# Fitting a Small Protein to a Mixed Greasy and Polar Surface

The target was a response regulator from Pseudomonadota, a member of a family of bacterial signalling proteins. The site poses a mixed problem: greasy proline, isoleucine, leucine, valine and phenylalanine side chains lie among glutamines and positively charged arginines, with exposed backbone in the nearby loops. A binder must cover the greasy parts without stranding the polar ones.

The starting binder had two helices joined by an acidic loop. Structures and outcomes alike were computed, not measured: likely, but unverified. A mutant became the best design so far only if it was predicted to bind better; otherwise its substitutions were dropped.

Target sequence: MTTLDERPKILVVDDEPINLQVLRQILQGDYRLLFARDGEKALQLAADERPHLILLDVMMPGLNGLETCRRLKSGTTTRAIPVIFVTALSEASDESAGFDAGAVDYITKPVSPAVVRARVRTHLSLVRVDELQQTRLADHPVLGARRRISRQRNRPACGSHEPLLAHPRARCRSW

Starting binder sequence: RRRRRRFLKKMAKKLYNFYQFLEKNHDDDDDDDDFGEHITMAEIIENYVKQIEKQIKRFFKKYPR

Backbone model:
Amino acid sequence: MTTLDERPKILVVDDEPINLQVLRQILQGDYRLLFARDGEKALQLAADERPHLILLDVMMPGLNGLETCRRLKSGTTTRAIPVIFVTALSEASDESAGFDAGAVDYITKPVSPAVVRARVRTHLSLVRVDELQQTRLADHPVLGARRRISRQRNRPACGSHEPLLAHPRARCRSW
Amino acid sequence: RRRRRRFLKKMAKKLYNFYQFLEKNHDDDDDDDDFGEHITMAEIIENYVKQIEKQIKRFFKKYPR
């Protein structure tokens, strides 16, 4: 049986193995995890694996987290992935606007397991809400385009489902 | 002064909660799961304490006295 794991995929980026281990223990029960120890590997995995969210350390040697995030947001395949910085508060706010680079949120070190879980859940839920709203407008618009037309085309009269008793409009709206 | 006490209590609670979380979830007996190194609960807590100390130092620098 080829059953795929359908949990959201999260890329965790930090140059210190201890920090990766902490985040793994916080998140592995609920999510599929990818790990990178530098910004270049993070860019590669983001493009190749298309995670649903990225936790990104700011202070890394070489390509730091701010520049990594800027490159993620410049790429057409990766710009939609929400990025949450994991950072020491004072350093993130010292000289630069932490959100300039396009991150949606941040978590201060030392991390709290409850805060990590809450931030991740929130931003994954925001992506899901946007997808549901787009689906609702396209398939079942309450106030916009007529769902009735799409339903009529999606279910030609050859369907075998019964009409709902409370909705004679669904079958008798002349056409 | 009141600000400092409140902050220190916040940091102490954060450390306590993290210790409780880690004690429930970490197993020092597993020696092959740590990104190419065996990372013990003690090492994780020591690193967390260092991060707490860094935050305390930054807070006291920002609010001297």
């Amino acid at each position: 049986m080829t059953t795929l794991d359908e949990r959201p995929k999260i890329l965790v980026v930090d140059d210190e193995p201890i920090n990766l281990q902490v985040l793994r223990q916080i998140l592995q029960g609920d999510y599929r995890l990818l790990f990178a120890r530098d910004g270049e590997k993070a860019l590669q995995l983001a493009a190749d694996e298309r995670p649903h969210l990225i936790l990104l350390d700011v202070m890394m040697p070489g390509l730091n987290g701010l520049e990594t995030c800027r490159r993620l947001k410049s790429g057409t395949t990766t710009r939609a992935i929400p990025v949450i910085f994991v950072t020491a508060l004072s350093e993130a706010s010292d000289e630069s606007a932490g959100f300039d680079a396009g991150a949606v949120d941040y978590i201060t070190k030392p991390v709290s397991p409850a805060v990590v879980r809450a931030r991740v859940r929130t931003h994954l839920s925001l992506v899901r809400v946007d997808e549901l709203q787009q689906t609702r407008l396209a398939d079942h618009p309450v106030l916009g385009a007529r769902r009735r037309i799409s339903r009529q085309r999606n279910r030609p009269a050859c369907g075998s489902h019964e009409p709902l008793l409370a909705h004679p409009r669904a079958r008798c709206r002349s056409w | 002064r009141r600000r400092r006490r409140r902050f220190l209590k916040k940091m102490a609670k954060k450390l306590y909660n993290f210790y409780q979380f880690l004690e429930k979830n970490h197993d020092d007996d597993d020696d092959d799961d740590d990104f190419g190194e065996h990372i013990t609960m003690a090492e994780i807590i020591e690193n967390y304490v260092k991060q707490i100390e860094k935050q305390i130092k930054r807070f006291f620098k920002k609010y001297p006295r």

## 1. Positions 17 and 62

As a variant of the best design so far, the mutant with aspartate in place of Asn17 and arginine in place of Lys62 was predicted to bind about equally well. Position 17, in helix 1, had no steady contact before or after. In helix 2, Arg62 gained a salt bridge with target Glu91, a sensible pairing of opposite charges. The contacts do not explain why it brought no gain.

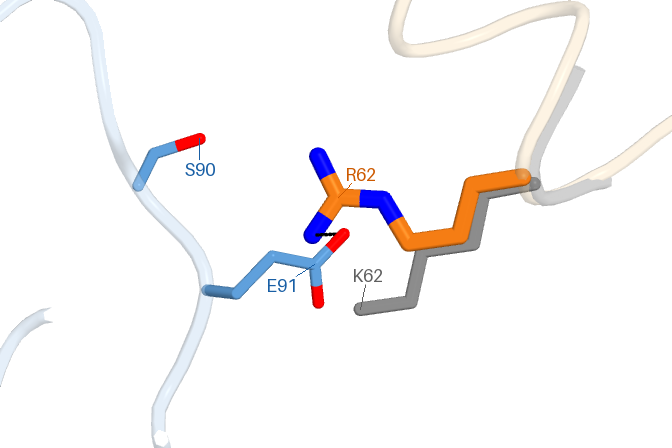
Arginine (orange) in place of Lys62 (gray), near target Ser90 and Glu91 (blue). Here and below, any dashes link polar atoms that lie close in one sampled model; a bond that most other predictions lack is treated as absent in the text.

## 2. Positions 21 and 58

The predicted outcome of valine in place of Phe21 and asparagine in place of Arg58 was a large loss of binding. In helix 1, Val21 still packed against target Gln25, Ile26 and Pro113, but it is smaller and has no ring, so it probably filled the site less well. In helix 2, Arg58 had only brushed Ala88 and Leu89; Asn58 touched nothing steadily.

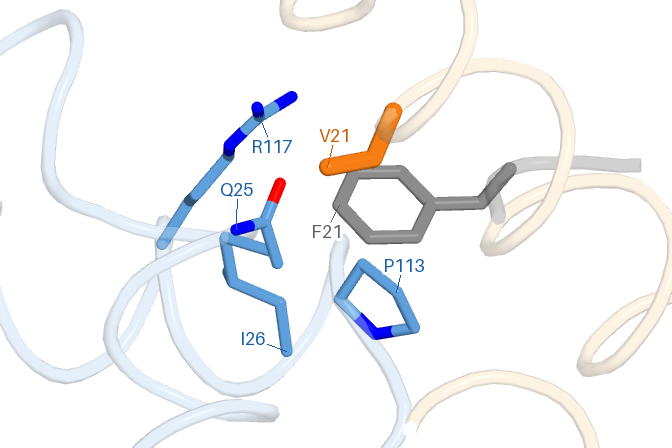
Valine in place of Phe21, near target Gln25, Ile26, Pro113 and Arg117.

## 3. Positions 33, 35, 39 and 55

The predicted affinity of the mutant with tyrosine in place of Asp33, tryptophan in place of Phe35, methionine in place of Ile39 and tyrosine in place of Gln55 trailed far behind that of the best design so far. In the loop, Phe35 had packed on target Pro17, Leu20, Gln21 and Phe35, and Ile39 on Pro17 and Ile18. The Gln55 side chain had bonded to the backbone of Lys109. The model could not place this mutant reliably, so its new contacts cannot be read. Added bulk may have disturbed the fit, but no single substitution can be blamed.

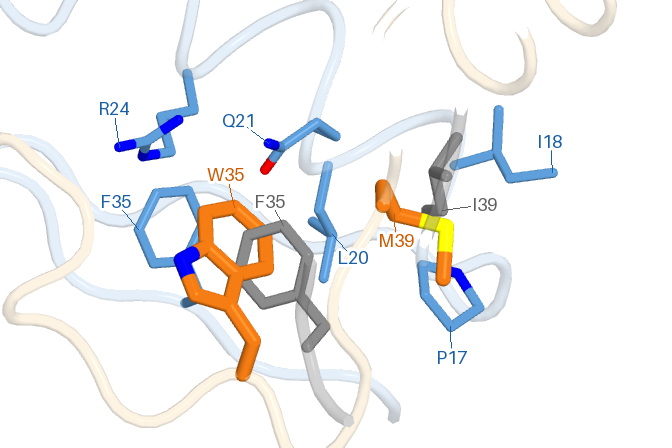
Tryptophan in place of Phe35 and methionine in place of Ile39, near target Pro17, Ile18, Leu20, Gln21, Arg24 and Phe35.

## 4. Positions 17, 26, 30 and 35

The predicted effect on binding of aspartate in place of Asn17, tyrosine in place of His26, alanine in place of Asp30 and isoleucine in place of Phe35 was favorable. Ile35 kept its predecessor's contacts and added target Arg24. Tyr26 exchanged a hydrogen bond with target Gln25 for packing against it, and the backbone of Ala30 bonded to Arg24. Asp17 again touched nothing steadily, and the salt bridge from Asp34 to Arg24 was lost. Compact, greasy isoleucine plausibly suited its patch, though the credit cannot be divided. All four substitutions were carried forward.

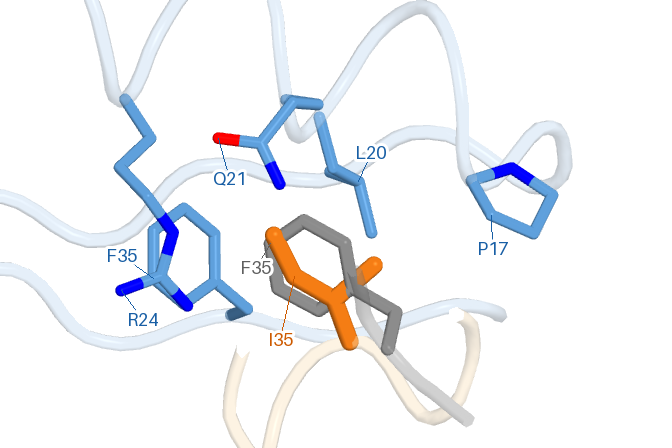
Isoleucine in place of Phe35, near target Pro17, Leu20, Gln21, Arg24 and Phe35.

## 5. Positions 43 and 47

As a variant of the best design so far, the mutant with glutamine in place of Glu43 and histidine in place of Asn47 was predicted to bind about equally well. Both positions lie in helix 2. Gln43 grazed target Ile18 just as Glu43 had. His47 kept its packing on Ile18 and gained a hydrogen bond to Asn19, which apparently added little.

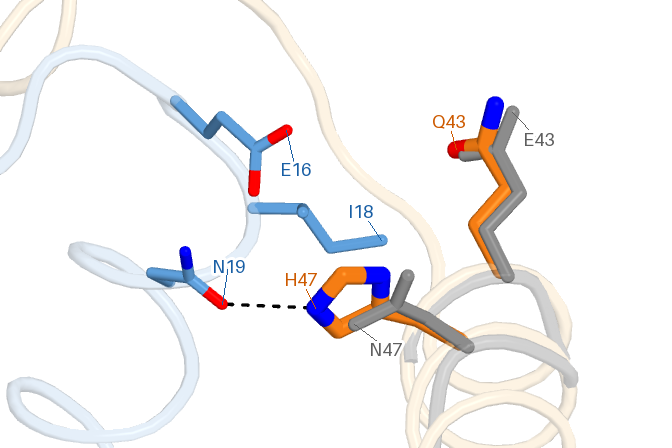
Histidine in place of Asn47 and glutamine in place of Glu43, near target Glu16, Ile18 and Asn19.

## 6. Positions 30, 32, 55 and 58

The predicted outcome of proline in place of Ala30, asparagine in place of Asp32, isoleucine in place of Gln55 and valine in place of Arg58 was no real change in binding. Three hydrogen bonds disappeared: from the Ala30 backbone to target Arg24, and from the Gln55 and Arg58 side chains to the backbones of Lys109 and Ala88. Ile55 still packed on Pro110, and Asn32 still skimmed Arg24. These polar contacts were probably worth little, or their loss was offset.

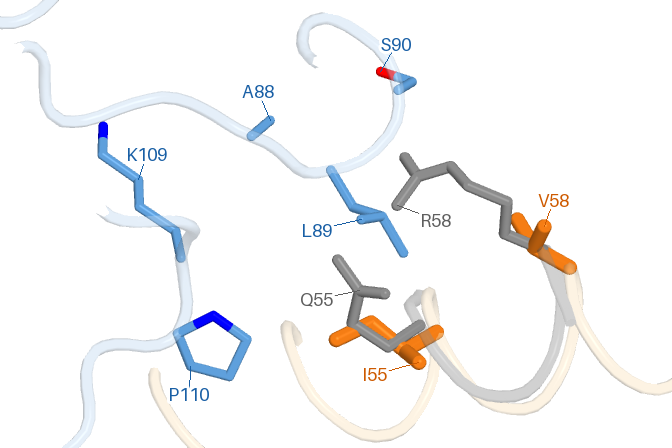
Isoleucine in place of Gln55 and valine in place of Arg58, near target Ala88, Leu89, Ser90, Lys109 and Pro110.

## 7. Positions 21 and 43

The predicted affinity of the mutant with tryptophan in place of Phe21 and tyrosine in place of Glu43 trailed far behind that of the best design so far. Phe21 had packed on target Gln25, Ile26, Pro113 and Arg117, while Glu43 only grazed Ile18. No reliable placement emerged for the mutant. Tryptophan is aromatic too, so its greater size may have been the difficulty.

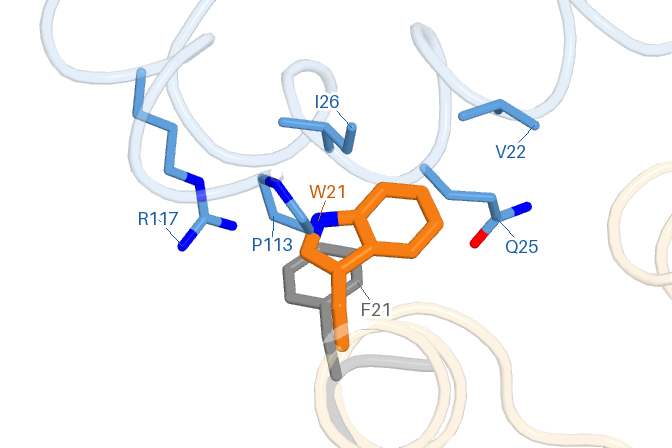
Tryptophan in place of Phe21, the mutant laid onto the earlier design's pose, near target Val22, Gln25, Ile26, Pro113 and Arg117.

## 8. Positions 31 and 34

The predicted effect on binding of glutamate in place of Asp31 and glycine in place of Asp34 was close to null. Asp31 had only skimmed target Gln21, and Glu31 lost even that. Gly34, with no side chain to offer, merely grazed target Phe35, where Asp34 had packed. Elsewhere, Phe21 lost Arg117 and Ala30 its bond to Arg24. The loop's acidic side chains here seemingly contributed little.

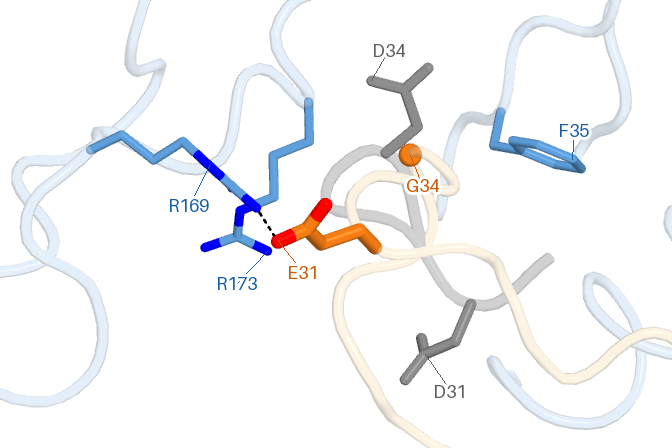
Glycine in place of Asp34 and glutamate in place of Asp31, the old binder laid onto the new pose, near target Phe35, Arg169 and Arg173.

## 9. Positions 32, 37, 51 and 58

As a variant of the best design so far, the mutant with asparagine in place of Asp32, leucine in place of Glu37, leucine in place of Gln51 and proline in place of Arg58 was predicted to be a plainly weaker binder. Leu37 kept its packing on target Pro17 but, being uncharged, lost the salt bridge to Arg37. That may have contributed. Leu51 still packed on Pro110, Asn32 gained a hydrogen bond to Arg24, and Pro58 lost the bond to the Ala88 backbone.

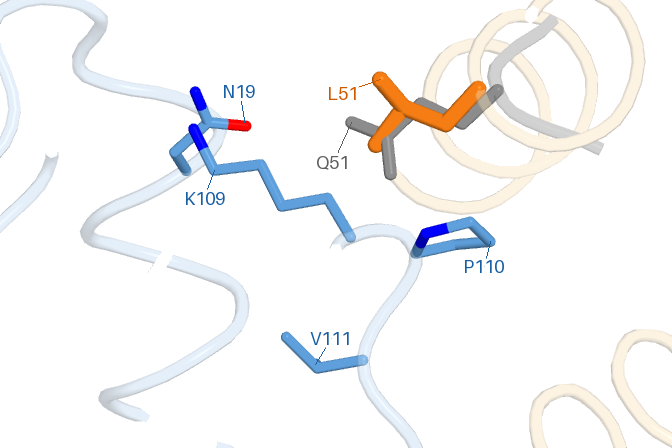
Leucine in place of Gln51, near target Asn19, Lys109, Pro110 and Val111.

## 10. Positions 22, 30, 32 and 44

The predicted outcome of glycine in place of Leu22, arginine in place of Ala30, serine in place of Asp32 and phenylalanine in place of Ile44 was a large loss of binding. The whole binder shifted. Gly22 scarcely met target Gln25, Arg30 found no steady partner, and Phe44 packed on Val22 instead of Gln21. Ser32 packed on Leu34 and bonded to the backbone of target Phe35. Meanwhile Lys14 lost its bond to the Pro110 backbone, and Phe21 its packing on Pro113. The bulk of Phe44 may have helped cause the shift, but the other substitutions could have too.

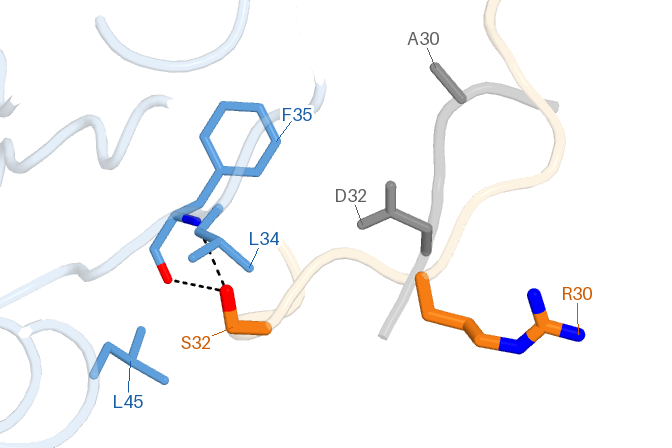
Serine in place of Asp32 and arginine in place of Ala30, the old binder laid onto the new pose, near target Leu34, Phe35 and Leu45.

## 11. Positions 21 and 25

The predicted affinity of the mutant with methionine in place of Phe21 and glutamine in place of Asn25 trailed far behind that of the best design so far. Met21 still packed on target Gln25, Ile26 and Pro113 but lost Arg117. Gln25 of the binder gained a hydrogen bond to that same arginine. Methionine is greasy but lacks a ring, which may be why it was a poor replacement.

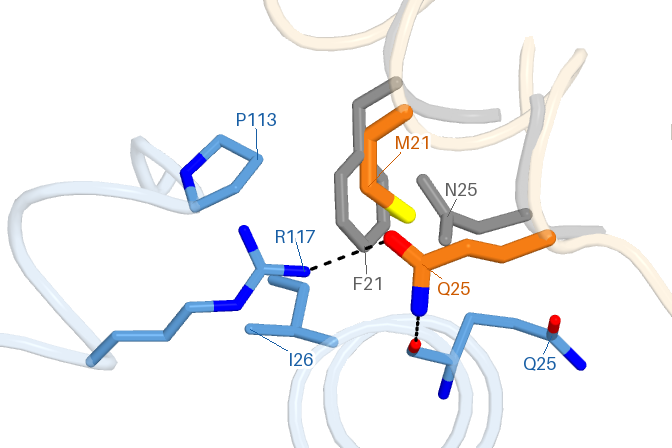
Methionine in place of Phe21 and glutamine in place of Asn25, near target Gln25, Ile26, Pro113 and Arg117.

## 12. Positions 26 and 37

The predicted effect on binding of asparagine in place of Tyr26 and leucine in place of Glu37 was strongly unfavorable. Asn26, small and without a ring, lost the packing on target Gln25; Leu22 and the Asp27 backbone lost their contacts with it too. Leu37 again kept Pro17 but not the salt bridge to Arg37. Either substitution could have mattered.

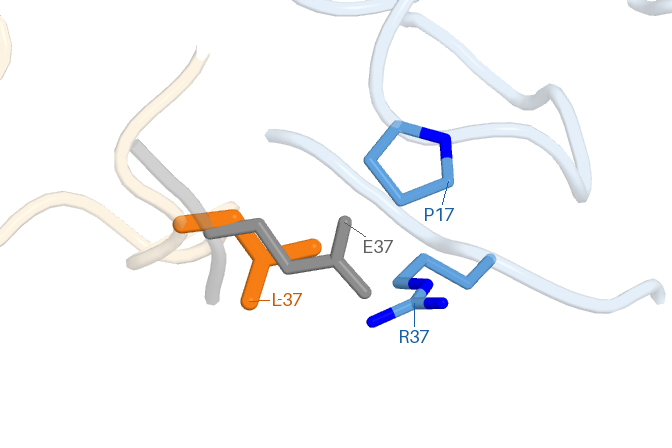
Leucine in place of Glu37, near target Pro17 and Arg37.

## 13. Positions 27, 35, 37 and 48

As a variant of the best design so far, the mutant with glutamine in place of Asp27, methionine in place of Ile35, phenylalanine in place of Glu37 and leucine in place of Tyr48 was predicted to be a far weaker binder. Met35 lost target Pro17, and Phe37 lost the salt bridge to Arg37. Leu48, which has no hydroxyl, lost both Val111 and the hydrogen bond to its backbone. The Gln27 backbone kept its bond to Gln25. Several losses coincided, so none can be singled out.

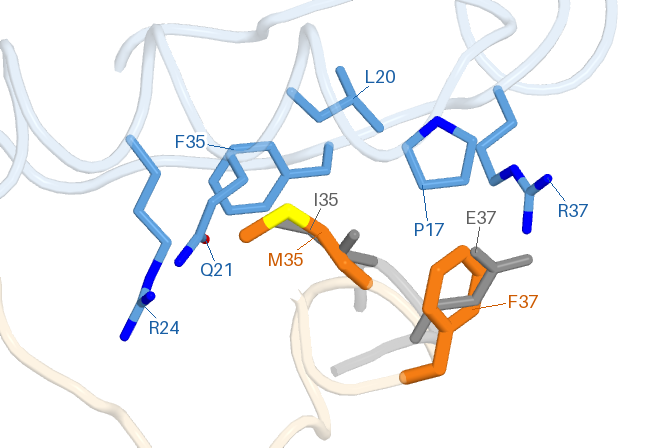
Methionine in place of Ile35 and phenylalanine in place of Glu37, near target Pro17, Leu20, Gln21, Arg24, Phe35 and Arg37.

## 14. Positions 30 and 58

The predicted outcome of proline in place of Ala30 and lysine in place of Arg58 was no real change in binding. Pro30 lost the backbone bond to target Arg24, and Lys58 swapped a bond to the Ala88 backbone for glancing contact with Ala88, Leu89 and Ser90. Asp32 gained a hydrogen bond to Gln21, which may have compensated.

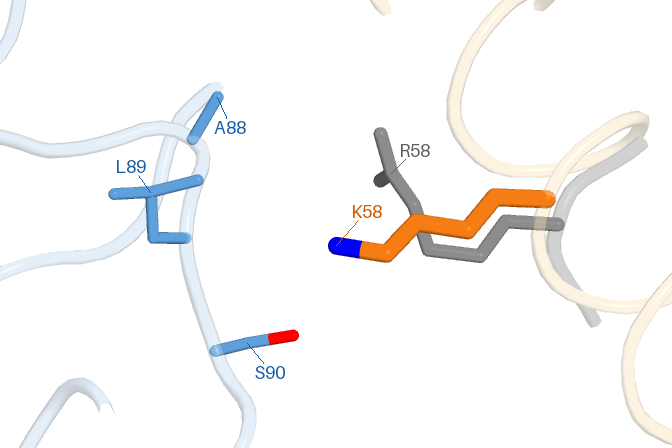
Lysine in place of Arg58, near target Ala88, Leu89 and Ser90.

## 15. Positions 22, 34, 37 and 58

The predicted affinity of the mutant with asparagine in place of Leu22, serine in place of Asp34, lysine in place of Glu37 and glutamine in place of Arg58 trailed far behind that of the best design so far. Asn22 barely met target Gln25, and Gln58 lost its partner. Ser34 still packed on target Phe35. Lys37 lost both Pro17 and Arg37; two positive charges would be expected to repel, a plausible part of the loss.

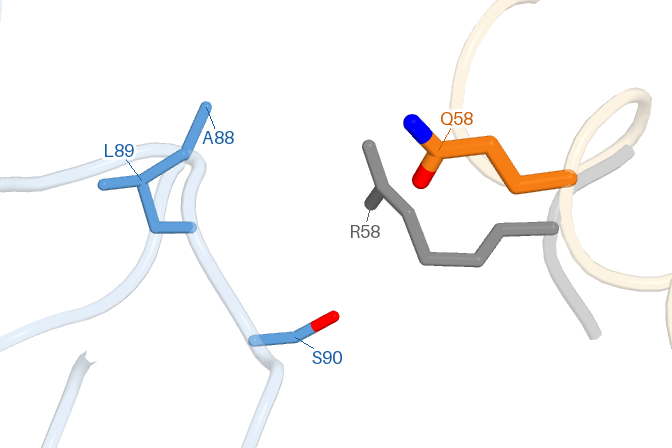
Glutamine in place of Arg58, near target Ala88, Leu89 and Ser90.

## 16. Positions 25, 26, 43 and 44

The predicted effect on binding of glutamine in place of Asn25, lysine in place of Tyr26, aspartate in place of Glu43 and arginine in place of Ile44 was strongly unfavorable. Arg44 packed on target Gln21, Val22 and Gln25 and bonded to Gln25. Lys26, however, lost Gln25, as did Leu22, while Phe18 lost Pro113. Binder residues 25 and 43 still made only fleeting contact. Putting a charge beside greasy Val22 may have been costly, but the substitutions were not separated.

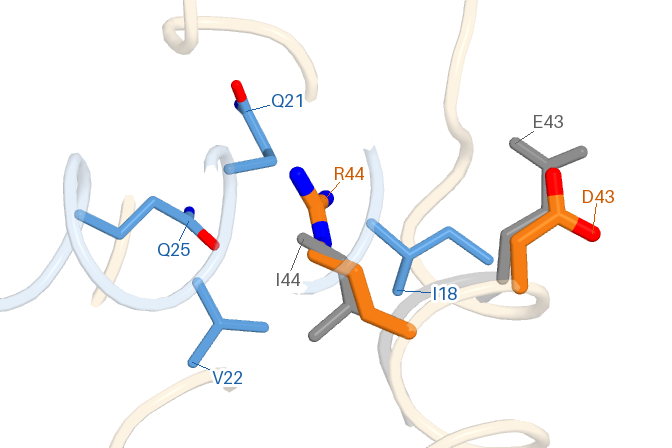
Arginine in place of Ile44 and aspartate in place of Glu43, near target Ile18, Gln21, Val22 and Gln25.

## 17. Positions 31 and 44

As a variant of the best design so far, the mutant with glutamine in place of Asp31 and leucine in place of Ile44 was predicted to be a stronger binder. Leu44 kept target Gln21 and added Val22, a natural greasy match. The Gln31 backbone bonded to Arg24, and that of Ala30 now bonded to Gln21. Leu22 lost Gln25, and Glu37 its salt bridge to Arg37. Both substitutions were carried forward, with the credit shared.

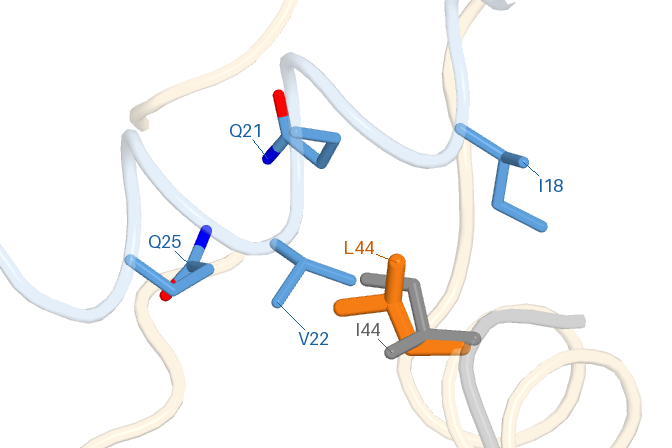
Leucine in place of Ile44, near target Ile18, Gln21, Val22 and Gln25.

## The best design overall

This last mutant was the best overall, predicted to bind better than the start. It carries Asp17, Tyr26, Ala30, Gln31, Ile35 and Leu44.

Final binder sequence: RRRRRRFLKKMAKKLYDFYQFLEKNYDDDAQDDDIGEHITMAELIENYVKQIEKQIKRFFKKYPR

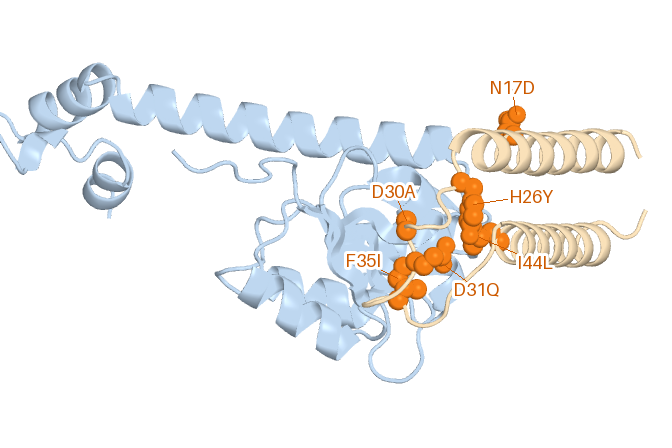
The whole final complex, with the target pale blue, the binder pale orange and the side chains that differ from the start as orange spheres.

## What this target wants from a binder

The predictions favor phenylalanine at position 21, against target Gln25, Ile26, Pro113 and Arg117. Valine, methionine and tryptophan all came out far worse, each alongside one other substitution. Position 35 seems to want a compact greasy side chain facing Pro17, Leu20 and target Phe35: isoleucine featured in a gain, tryptophan and methionine in large losses. Position 44 seems to favor leucine beside Gln21 and Val22, over phenylalanine or arginine. Tyrosine looks sound at 26, where asparagine and lysine both lost Gln25, and at 48, where leucine gave up contacts with Val111. These readings stay tentative, because the substitutions came in groups.

Glu37 is less clear. Every mutant that replaced it fared worse, always in company, yet the final design keeps the glutamate without its salt bridge. Leu22 is similar: glycine and asparagine accompanied large losses, but its packing on Gln25 proved dispensable.

The rim appears forgiving. Proline at 30 and valine or lysine at 58 cost nothing noticeable, and new polar contacts from positions 47 and 62 brought no gain. The predictions therefore favor fitting the greasy core first, avoiding oversized or charged side chains there, and not counting on extra hydrogen bonds or salt bridges at the edge.